# Fitting an antibody to a charged patch on a RidA protein

A lysine on one of the target's helices meets three residues of a single antibody loop. The target is a RidA family protein, and our binder is an antibody Fv. Every structure and outcome we discuss is computed, with no affinity measured.

Target: MIKRHRKHRIMHGAVEHNGVLYVGGHAADDISLGMKEQTRQICGKLDKLLAELDSDKSRILSARIYLSDMTRKEEMNEAWLEWIDGDDLPSRATIGGVDLGDPRRLIEVVIIAAKA

Starting design: VH: DVQLQESGPSLVKPSQTLSLTCSVTGDPDTSGAWSWIRKFPGNRLEYMGFVNGSGSAYYNPSLKSRISITRDTSKNQYYLDLNSVTTEDTATYYCANGVTGYWGQGTLVTVSA VL: DIVLTQSPATLSVTPGNSVSLSCRASQSVDENLHWYQQKSHESPRLLIKYASDRDSGIPSRFSGSGSGTDFTLSINSVETEDFGMYFCQQDDSFPDTFGGGTKLEIK

Predicted structure:
Amino acid sequence: MIKRHRKHRIMHGAVEHNGVLYVGGHAADDISLGMKEQTRQICGKLDKLLAELDSDKSRILSARIYLSDMTRKEEMNEAWLEWIDGDDLPSRATIGGVDLGDPRRLIEVVIIAAKA
Amino acid sequence: DVQLQESGPSLVKPSQTLSLTCSVTGDPDTSGAWSWIRKFPGNRLEYMGFVNGSGSAYYNPSLKSRISITRDTSKNQYYLDLNSVTTEDTATYYCANGVTGYWGQGTLVTVSA
Amino acid sequence: DIVLTQSPATLSVTPGNSVSLSCRASQSVDENLHWYQQKSHESPRLLIKYASDRDSGIPSRFSGSGSGTDFTLSINSVETEDFGMYFCQQDDSFPDTFGGGTKLEIK
């Protein structure tokens, strides 16, 4: 019934129930990069996770985007829009002013997606 | 209980297509990532790509348009096609399941004139 | 691509002694780092998943630690059956990548 994927010490990377994937927060691999490139890295990591769990970016239902600096939101939007087609855009909220632990970490993304 | 086994030719000529089959037994679940990985002479490993339960495939950019990974759910098989091979494609080819971490035994494919 | 650097390339040990094998990632992979053993003419065998979670049926003398960029596989009291190749794999970012391996051999 409930399936848990990608076991880590304090969480699972994704939890699946009734055809819905609840995906944990994702940050970029290289946090020395700017907002646009950190966003691109997150999108690539989400592409892989979704593919492995029989989903894809067109099936994202909800996205919560956490930014350390809201003034950089449009850089994030540029990377987001090059990644997701306009007809497939999920519901989304962007929250700024968030302490993400390291000041170089500019963005973290949490999604919920439907499986195929 | 899951078992994976690679099959196909052991010798392929340059410019031809390398075609391999992975047969899966003991797994009734068709979901997850069904991967191909190769080991070159000298023990370097390269992840080639995977196909998921819905049939969508994802490829290492290093292989670009030369690679195709497909599956047949009715036979519990998935396939690798690698086009336009050269001697640099000589390697032991493995199929693997990315969720369980099980690999097949591997099959050596030599590309030689 | 994320580069995984394993050290040492070869490790000679007398059975009964303990060893540690290193895997270092060029960028953080969080806990998405796995260890495999491969003996001659055998398929790779998953030992440790997600840095520290020992796979079912793996002897307790194997343990893994680390997160981010620095990871260690430890083998307490090496047995003769443990000799072979050990490699790490990351699946945090596509494409997955592998370390160059550490050969564990009898001293």
């Amino acid at each position: 019934m409930i399936k848990r994927h990608r076991k880590h010490r304090i969480m699972h990377g994704a939890v699946e129930h009734n055809g819905v994937l609840y995906v944990g927060g994702h940050a970029a691999d290289d946090i020395s990069l700017g907002m646009k490139e950190q966003t691109r890295q997150i999108c690539g990591k989400l592409d892989k996770l979704l593919a492995e769990l029989d989903s894809d970016k067109s099936r994202i239902l909800s996205a919560r985007i956490y930014l350390s600096d809201m003034t950089r939101k449009e850089e994030m939007n540029e990377a987001w829009l090059e990644w997701i087609d306009g007809d497939d855009l999920p519901s989304r909220a962007t929250i700024g002013g968030v302490d993400l632990g390291d000041p170089r970490r500019l963005i973290e993304v949490v999604i919920i997606a439907a499986k195929a | 209980d899951v078992q994976l086994q690679e099959s196909g030719p052991s010798l392929v000529k340059p410019s031809q297509t390398l075609s391999l089959t992975c047969s899966v037994t003991g797994d009734p679940d068709t979901s997850g990532a069904w991967s191909w990985i190769r080991k070159f002479p000298g023990n370097r490993l390269e992840y080639m790509g995977f196909v998921n339960g819905s049939g969508s495939a994802y490829y290492n950019p290093s292989l670009k348009s030369r690679i195709s990974i497909t599956r047949d759910t009715s036979k519990n098989q998935y396939y690798l096609d690698l086009n336009s091979v050269t001697t640099e494609d000589t390697a032991t080819y493995y199929c693997a399941n990315g969720v369980t971490g099980y690999w097949g035994q591997g099959t050596l494919v030599t590309v030689s004139a | 691509d994320i580069v995984l650097t394993q050290s040492p390339a070869t490790l000679s040990v007398t059975p009964g002694n303990s060893v540690s094998l290193s895997c270092r990632a060029s960028q953080s992979v969080d806990e998405n780092l796995h260890w495999y053993q491969q003996k001659s003419h055998e398929s790779p065998r998953l030992l440790i998943k997600y840095a520290s979670d020992r796979d079912s049926g793996i002897p307790s003398r194997f343990s893994g630690s680390g997160s981010g960029t620095d990871f260690t596989l430890s083998i307490n009291s090496v047995e003769t059956e443990d000799f072979g190749m050990y490699f790490c794999q990351q699946d945090d970012s596509f494409p997955d990548t592998f370390g160059g391996g550490t050969k564990l051999e009898i001293k």

Numbering is sequential along each chain. Binder residues carry VH or VL, and all others belong to the target.

Our lysine is Lys48. VL Phe94 rests against it, VL Asp96 forms a salt bridge with it, and the VL Asp91 backbone accepts its hydrogen bond. VL also meets the basic Arg6 to Arg9 loop, Asp29 and Lys45, while VH covers Ala51, Glu52 and Asp54. This design is our first running best.

## Variant 1

VH Ser54Thr with VL Glu31Leu and Asp91Gly is predicted to leave the binder far less able to bind. VL Glu31 hydrogen-bonds to the Arg9 backbone, which leucine's side chain cannot do, and glycine may loosen the backbone holding Lys48. VH Ser54 only grazes the target. With no reliable pose, these explanations remain inferences.

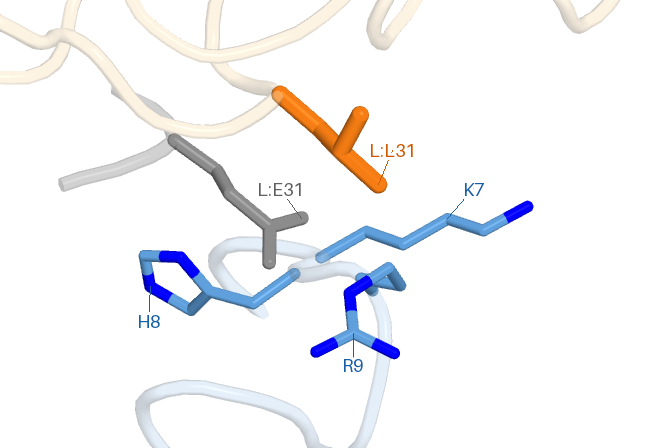
VL Glu31Leu by Lys7, His8 and Arg9, with the old side chain gray, the new orange and target residues blue. Throughout, dashed lines are the polar contacts of just the one model drawn; a bond that most other predictions lack is treated as absent in the text.

## Variant 2

Next come VL Asp92Glu and Phe94Tyr, and the computed verdict is a greatly impaired binder. The original residues pair with Lys45 and lean on Lys48, respectively. An extra methylene and hydroxyl may fit poorly here, though the new geometry is uncertain.

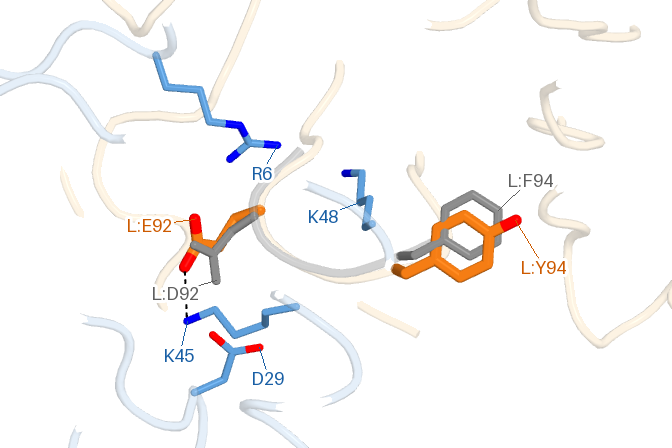
VL Asp92Glu and Phe94Tyr with target Arg6, Asp29, Lys45 and Lys48.

## Variant 3

Versus the running best, VH Ser31Ala with Gly53Ser is expected to be the weaker binder. VH Ser31 just brushes Asp54, whereas the VH Gly53 backbone hydrogen-bonds to it. That turn may need glycine's flexibility, but we have no dependable pose to check.

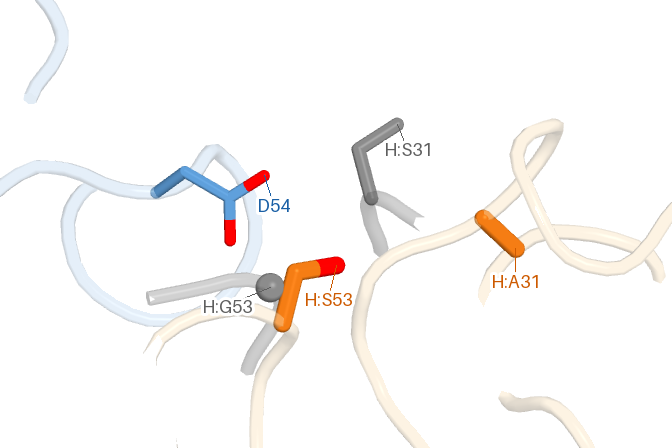
VH Gly53Ser and Ser31Ala beside target Asp54.

## Variant 4

VH Trp34Tyr with VL Ser93Gly and Phe94Trp is classed, by prediction, as strongly affinity-reducing. Glycine removes a serine that hydrogen-bonds to Asp29, and tryptophan adds bulk by Lys48. VH Trp34 has no lasting target contact, and the variant's own contacts are unresolved.

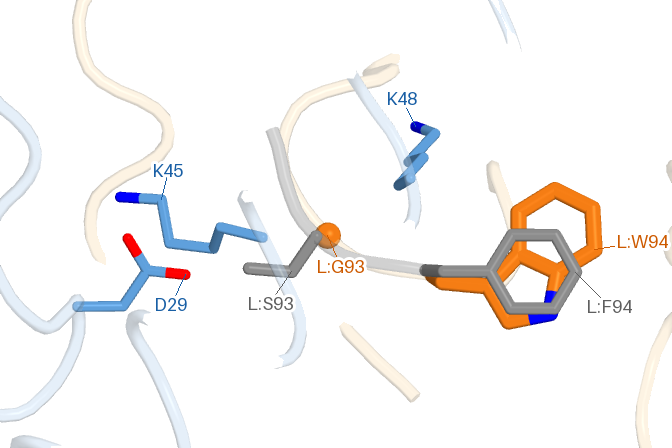
VL Ser93Gly and Phe94Trp with target Asp29, Lys45 and Lys48.

## Variant 5

Versus the running best, VH Gly32Ile with VL Phe94Trp is modelled to bind worse. Both add bulk, one at the fringe of Glu52 and Asp54, the other against Lys48. Crowding is plausible, but the binder cannot be placed with confidence.

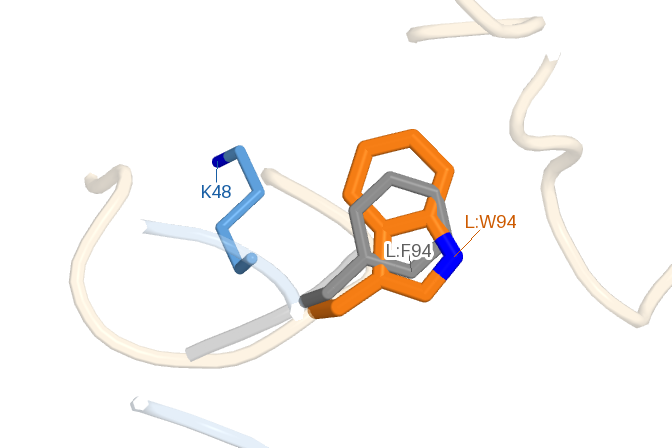
VL Phe94Trp beside target Lys48.

## Variant 6

VH Asn52Arg with VL Asp92Tyr and Phe94Asp is expected to leave the binder much less able to bind. The replaced residues supply a hydrogen bond to the Ala51 backbone, a salt bridge to Lys45 and packing against Lys48. No trustworthy pose tells us which matters.

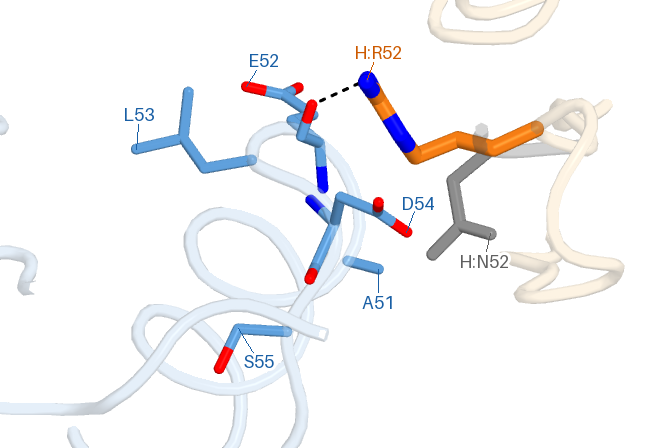
VH Asn52Arg along target Ala51 through Ser55.

## Variant 7

For VH Phe50Asn with VL Tyr50Arg and Phe94Trp, the predicted verdict is severe impairment. Asparagine removes the ring covering Ala51 and Glu52, arginine brings positive charge toward Arg6 and Lys7, and tryptophan enlarges the neighbor of Lys48. Without a settled pose, we can only suspect poor packing and repulsion.

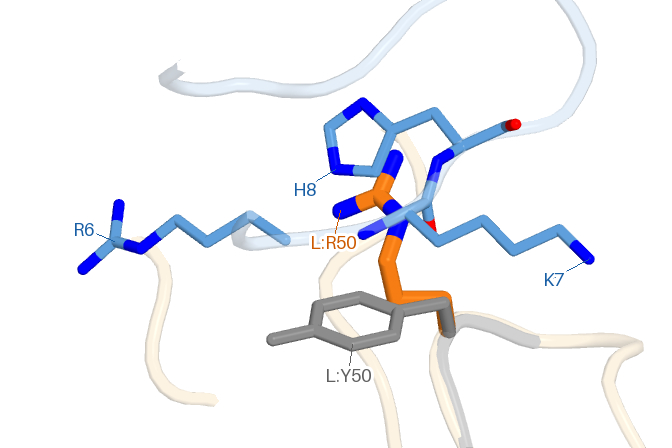
VL Tyr50Arg, laid onto the earlier design's pose, with target Arg6, Lys7 and His8.

## Variant 8

Against the running best, VH Ser56Lys with VL Asp92Asn is predicted to be much the weaker binder. VH Ser56 makes no persistent contact, while VL Asp92 pairs with Lys45. Neutralizing that acid may be costly, although the new contacts are unknown.

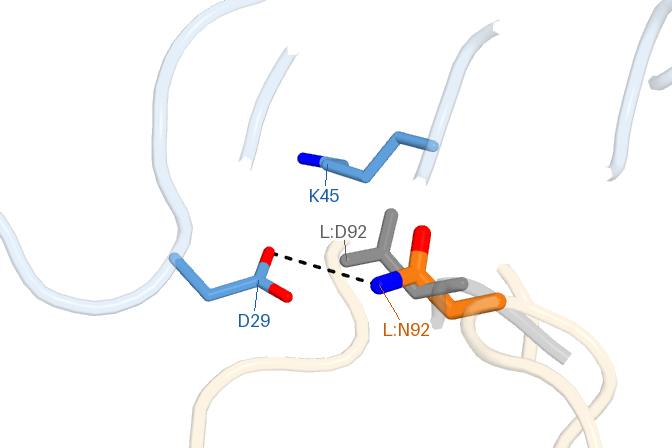
VL Asp92Asn with target Asp29 and Lys45.

## Variant 9

VH Ser31Val and Phe50Val with VL Glu31Val are computed to be sharply affinity-reducing. VH Ser31 is peripheral, but valine cannot match the ring's reach over Ala51 and Glu52, or glutamate's bond to Arg9. No reliable pose separates these possibilities.

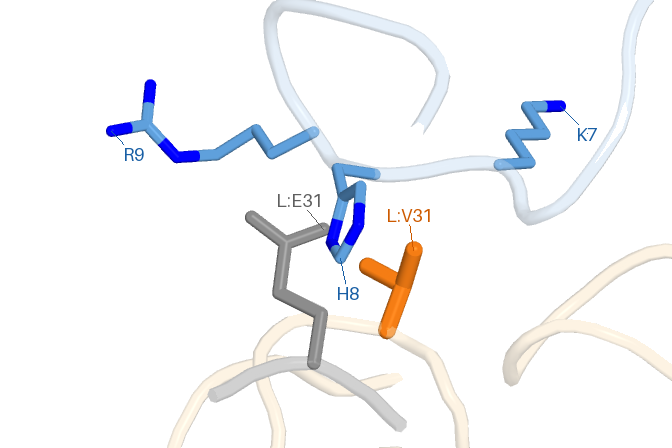
VL Glu31Val beside target Lys7, His8 and Arg9.

## Variant 10

Versus the running best, VH Ala33Gln with Phe50Tyr is predicted to bind far worse. The alanine skims Glu52, and the phenylalanine lies on Ala51 and Glu52. Larger, more polar groups may not fit against this helix, though their placement is uncertain.

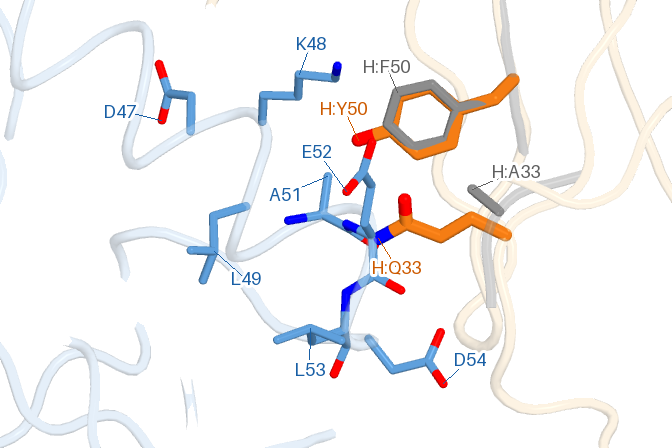
VH Phe50Tyr and Ala33Gln, laid onto the earlier design's pose, along target Asp47 through Asp54.

## Variant 11

VL Tyr50Trp with Phe94Leu is modelled to leave the binder far less able to bind. Tryptophan may be too broad for tyrosine's place along Arg6, Lys7 and His8, while leucine changes the surface offered to Lys48. No convincing pose emerges, and the start remains our running best.

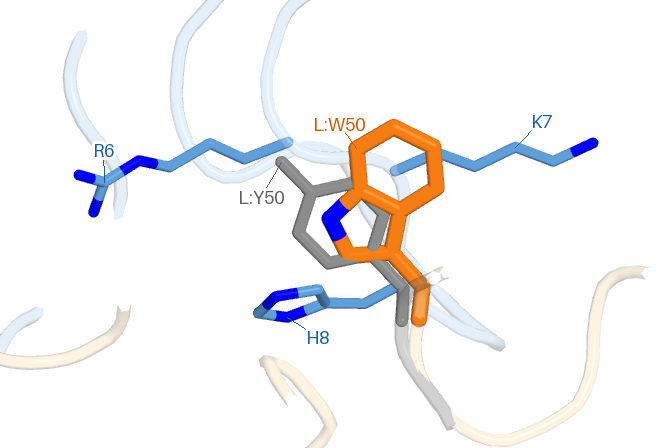
VL Tyr50Trp, laid onto the earlier design's pose, with target Arg6, Lys7 and His8.

## Variant 12

For VH Pro28Phe with VL Asn32Asp and Phe94Leu, the computed verdict is a greatly improved binder. VL Asp32 keeps the hydrogen bond to His8 and adds a salt bridge to Arg6. VL Asp91 now also engages Arg6 through charge and backbone, although VL Tyr50 leaves His8.

Leucine still lies against Lys48, and VH position 28 has no stable contact before or after. Surrounding the arginine with acids is the likeliest explanation, but no mutation is isolated. We carry all three forward.

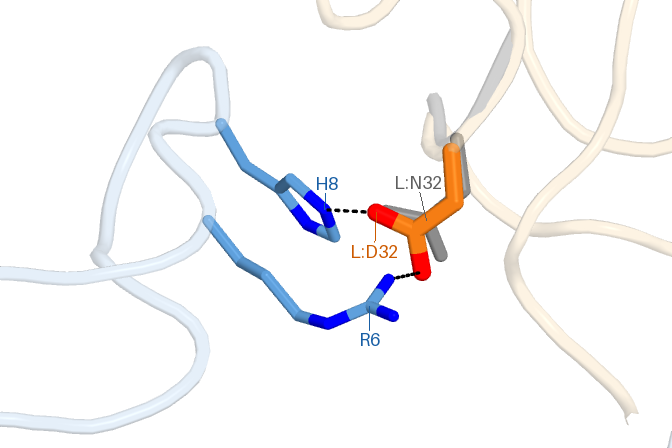
VL Asn32Asp with target Arg6 and His8.

## Variant 13

Versus the new running best, VL Asp53Leu with Ser93Tyr is expected to be a far weaker binder. Leucine settles against Lys7, which aspartate only grazes. Tyrosine trades serine's hydrogen bond to Asp29 for packing on Asp29 and Gln41. Added packing apparently does not repay the lost polar chemistry.

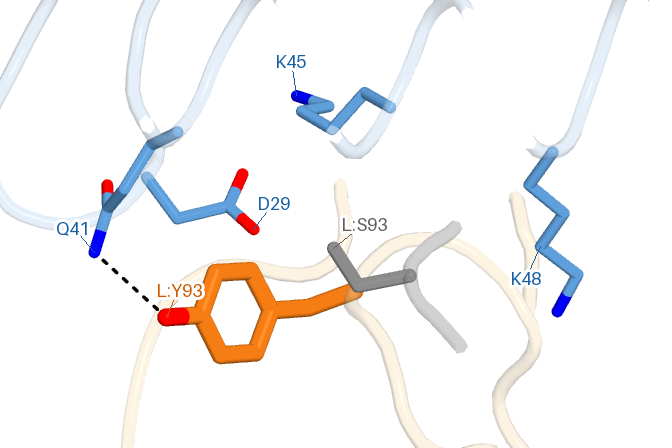
VL Ser93Tyr among target Asp29, Gln41, Lys45 and Lys48.

## Variant 14

VH Tyr58Lys with VL Asp92Tyr is classed, by prediction, as affinity-enhancing. Lysine keeps the contact with Ala51. VL Tyr92 gives up the Lys45 salt bridge but packs against and hydrogen-bonds to both Lys45 and Asp29, while VL Ser93 loses its bond to Asp29. Removing an acid from beside Asp29 may help, as may the lysine. Both mutations enter the running best.

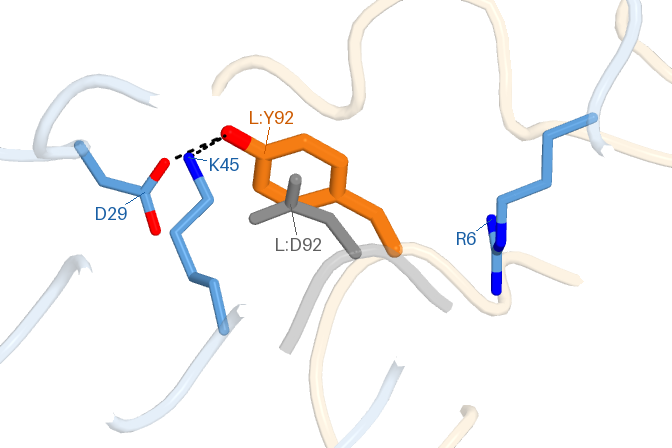
VL Asp92Tyr with target Arg6, Asp29 and Lys45.

## Variant 15

Versus the running best, VL Asp91Glu with Ser93Thr is modelled to bind much worse. Glutamate keeps the Arg6 salt bridge and the backbone bond to Lys48, but loses the backbone bond to Arg6 and approaches Glu52, suggesting repulsion. Threonine, like serine here, hardly reaches the target. Elsewhere, VL Tyr50 regains His8, and VL Asp53 loses a salt bridge to Lys7.

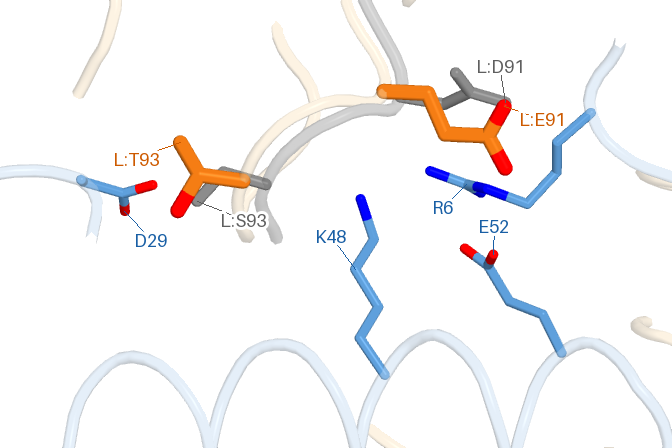
VL Asp91Glu and Ser93Thr with target Arg6, Asp29, Lys48 and Glu52.

## Variant 16

VL Asp53Asn with Tyr92Asp is predicted to leave the binder better able to bind. Asparagine exchanges a salt bridge with Lys7 for a hydrogen bond to its backbone. Restored VL Asp92 pairs with Lys45, again close to the like-charged Asp29. VL Gln27 and VL Ser93 recover Asp29, and VL Tyr50 recovers His8. This broader network may explain the gain, but we cannot credit the reversion alone. We keep both mutations.

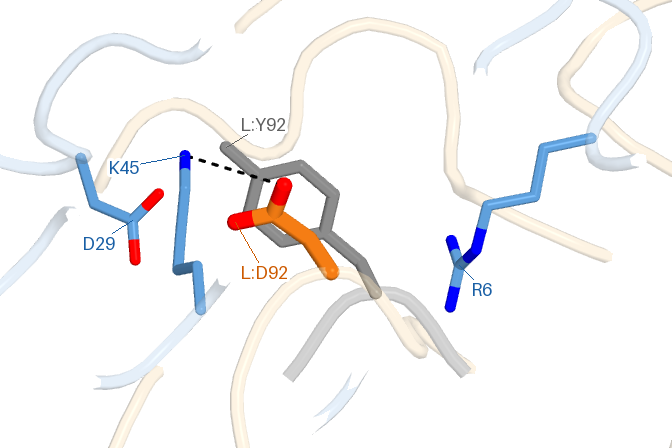
VL Tyr92Asp with target Arg6, Asp29 and Lys45.

## Variant 17

For VL Tyr50Leu with Asp96Gly, the predicted verdict is an impaired binder. Leucine covers Arg6 and Lys7 but misses His8, and glycine abandons the Lys48 salt bridge. VL Asp91 also loses its backbone bond to Arg6, and VL Asp92 its packing on Lys45. Either mutation could be responsible, and neither is kept.

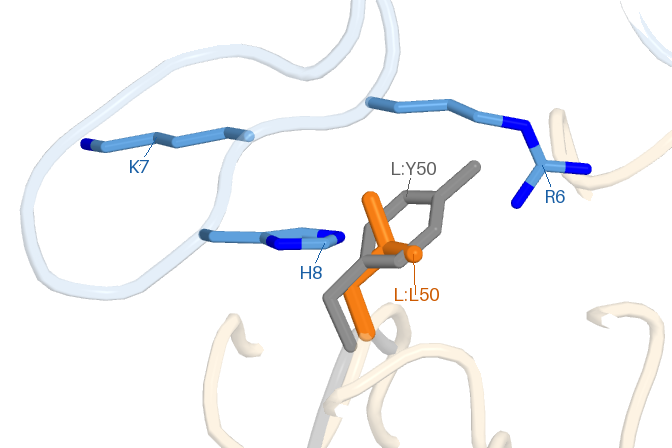
VL Tyr50Leu beside target Arg6, Lys7 and His8.

## What this target wants

The overall best is variant 16, predicted to bind far better than the start through a confidently modelled interface. It carries VH Pro28Phe and Tyr58Lys with VL Asn32Asp, Asp53Asn and Phe94Leu.

Final design: VH: DVQLQESGPSLVKPSQTLSLTCSVTGDFDTSGAWSWIRKFPGNRLEYMGFVNGSGSAKYNPSLKSRISITRDTSKNQYYLDLNSVTTEDTATYYCANGVTGYWGQGTLVTVSA VL: DIVLTQSPATLSVTPGNSVSLSCRASQSVDEDLHWYQQKSHESPRLLIKYASNRDSGIPSRFSGSGSGTDFTLSINSVETEDFGMYFCQQDDSLPDTFGGGTKLEIK

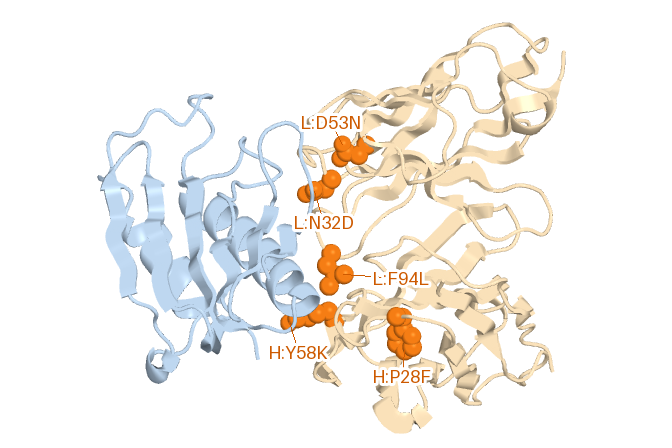
The final complex, target pale blue and binder pale orange, with side chains that differ from the start as orange spheres.

The predictions favor short acids facing the target's positive charges: VL Asp32 and VL Asp91 at Arg6, VL Asp96 at Lys48, and VL Asp92 at Lys45, where tyrosine is also workable. They favor VL Leu94 against Lys48, VL Tyr50 along the basic loop and VH Phe50 over Ala51 and Glu52. Polar VL Glu31, VL Asn53 and VH Asn52 hold the target's backbone, while small VL Ser93 and VH Gly53 bond to Asp29 and Asp54.

Because mutations arrive together, the warnings are tentative. The predictions disfavor combinations that lengthen the acids at VL 91 or 92, enlarge VL 94 beyond phenylalanine, replace the aromatic residue at position 50 of either chain, or strip the hydrogen-bonding side chains from VL 31 or 93.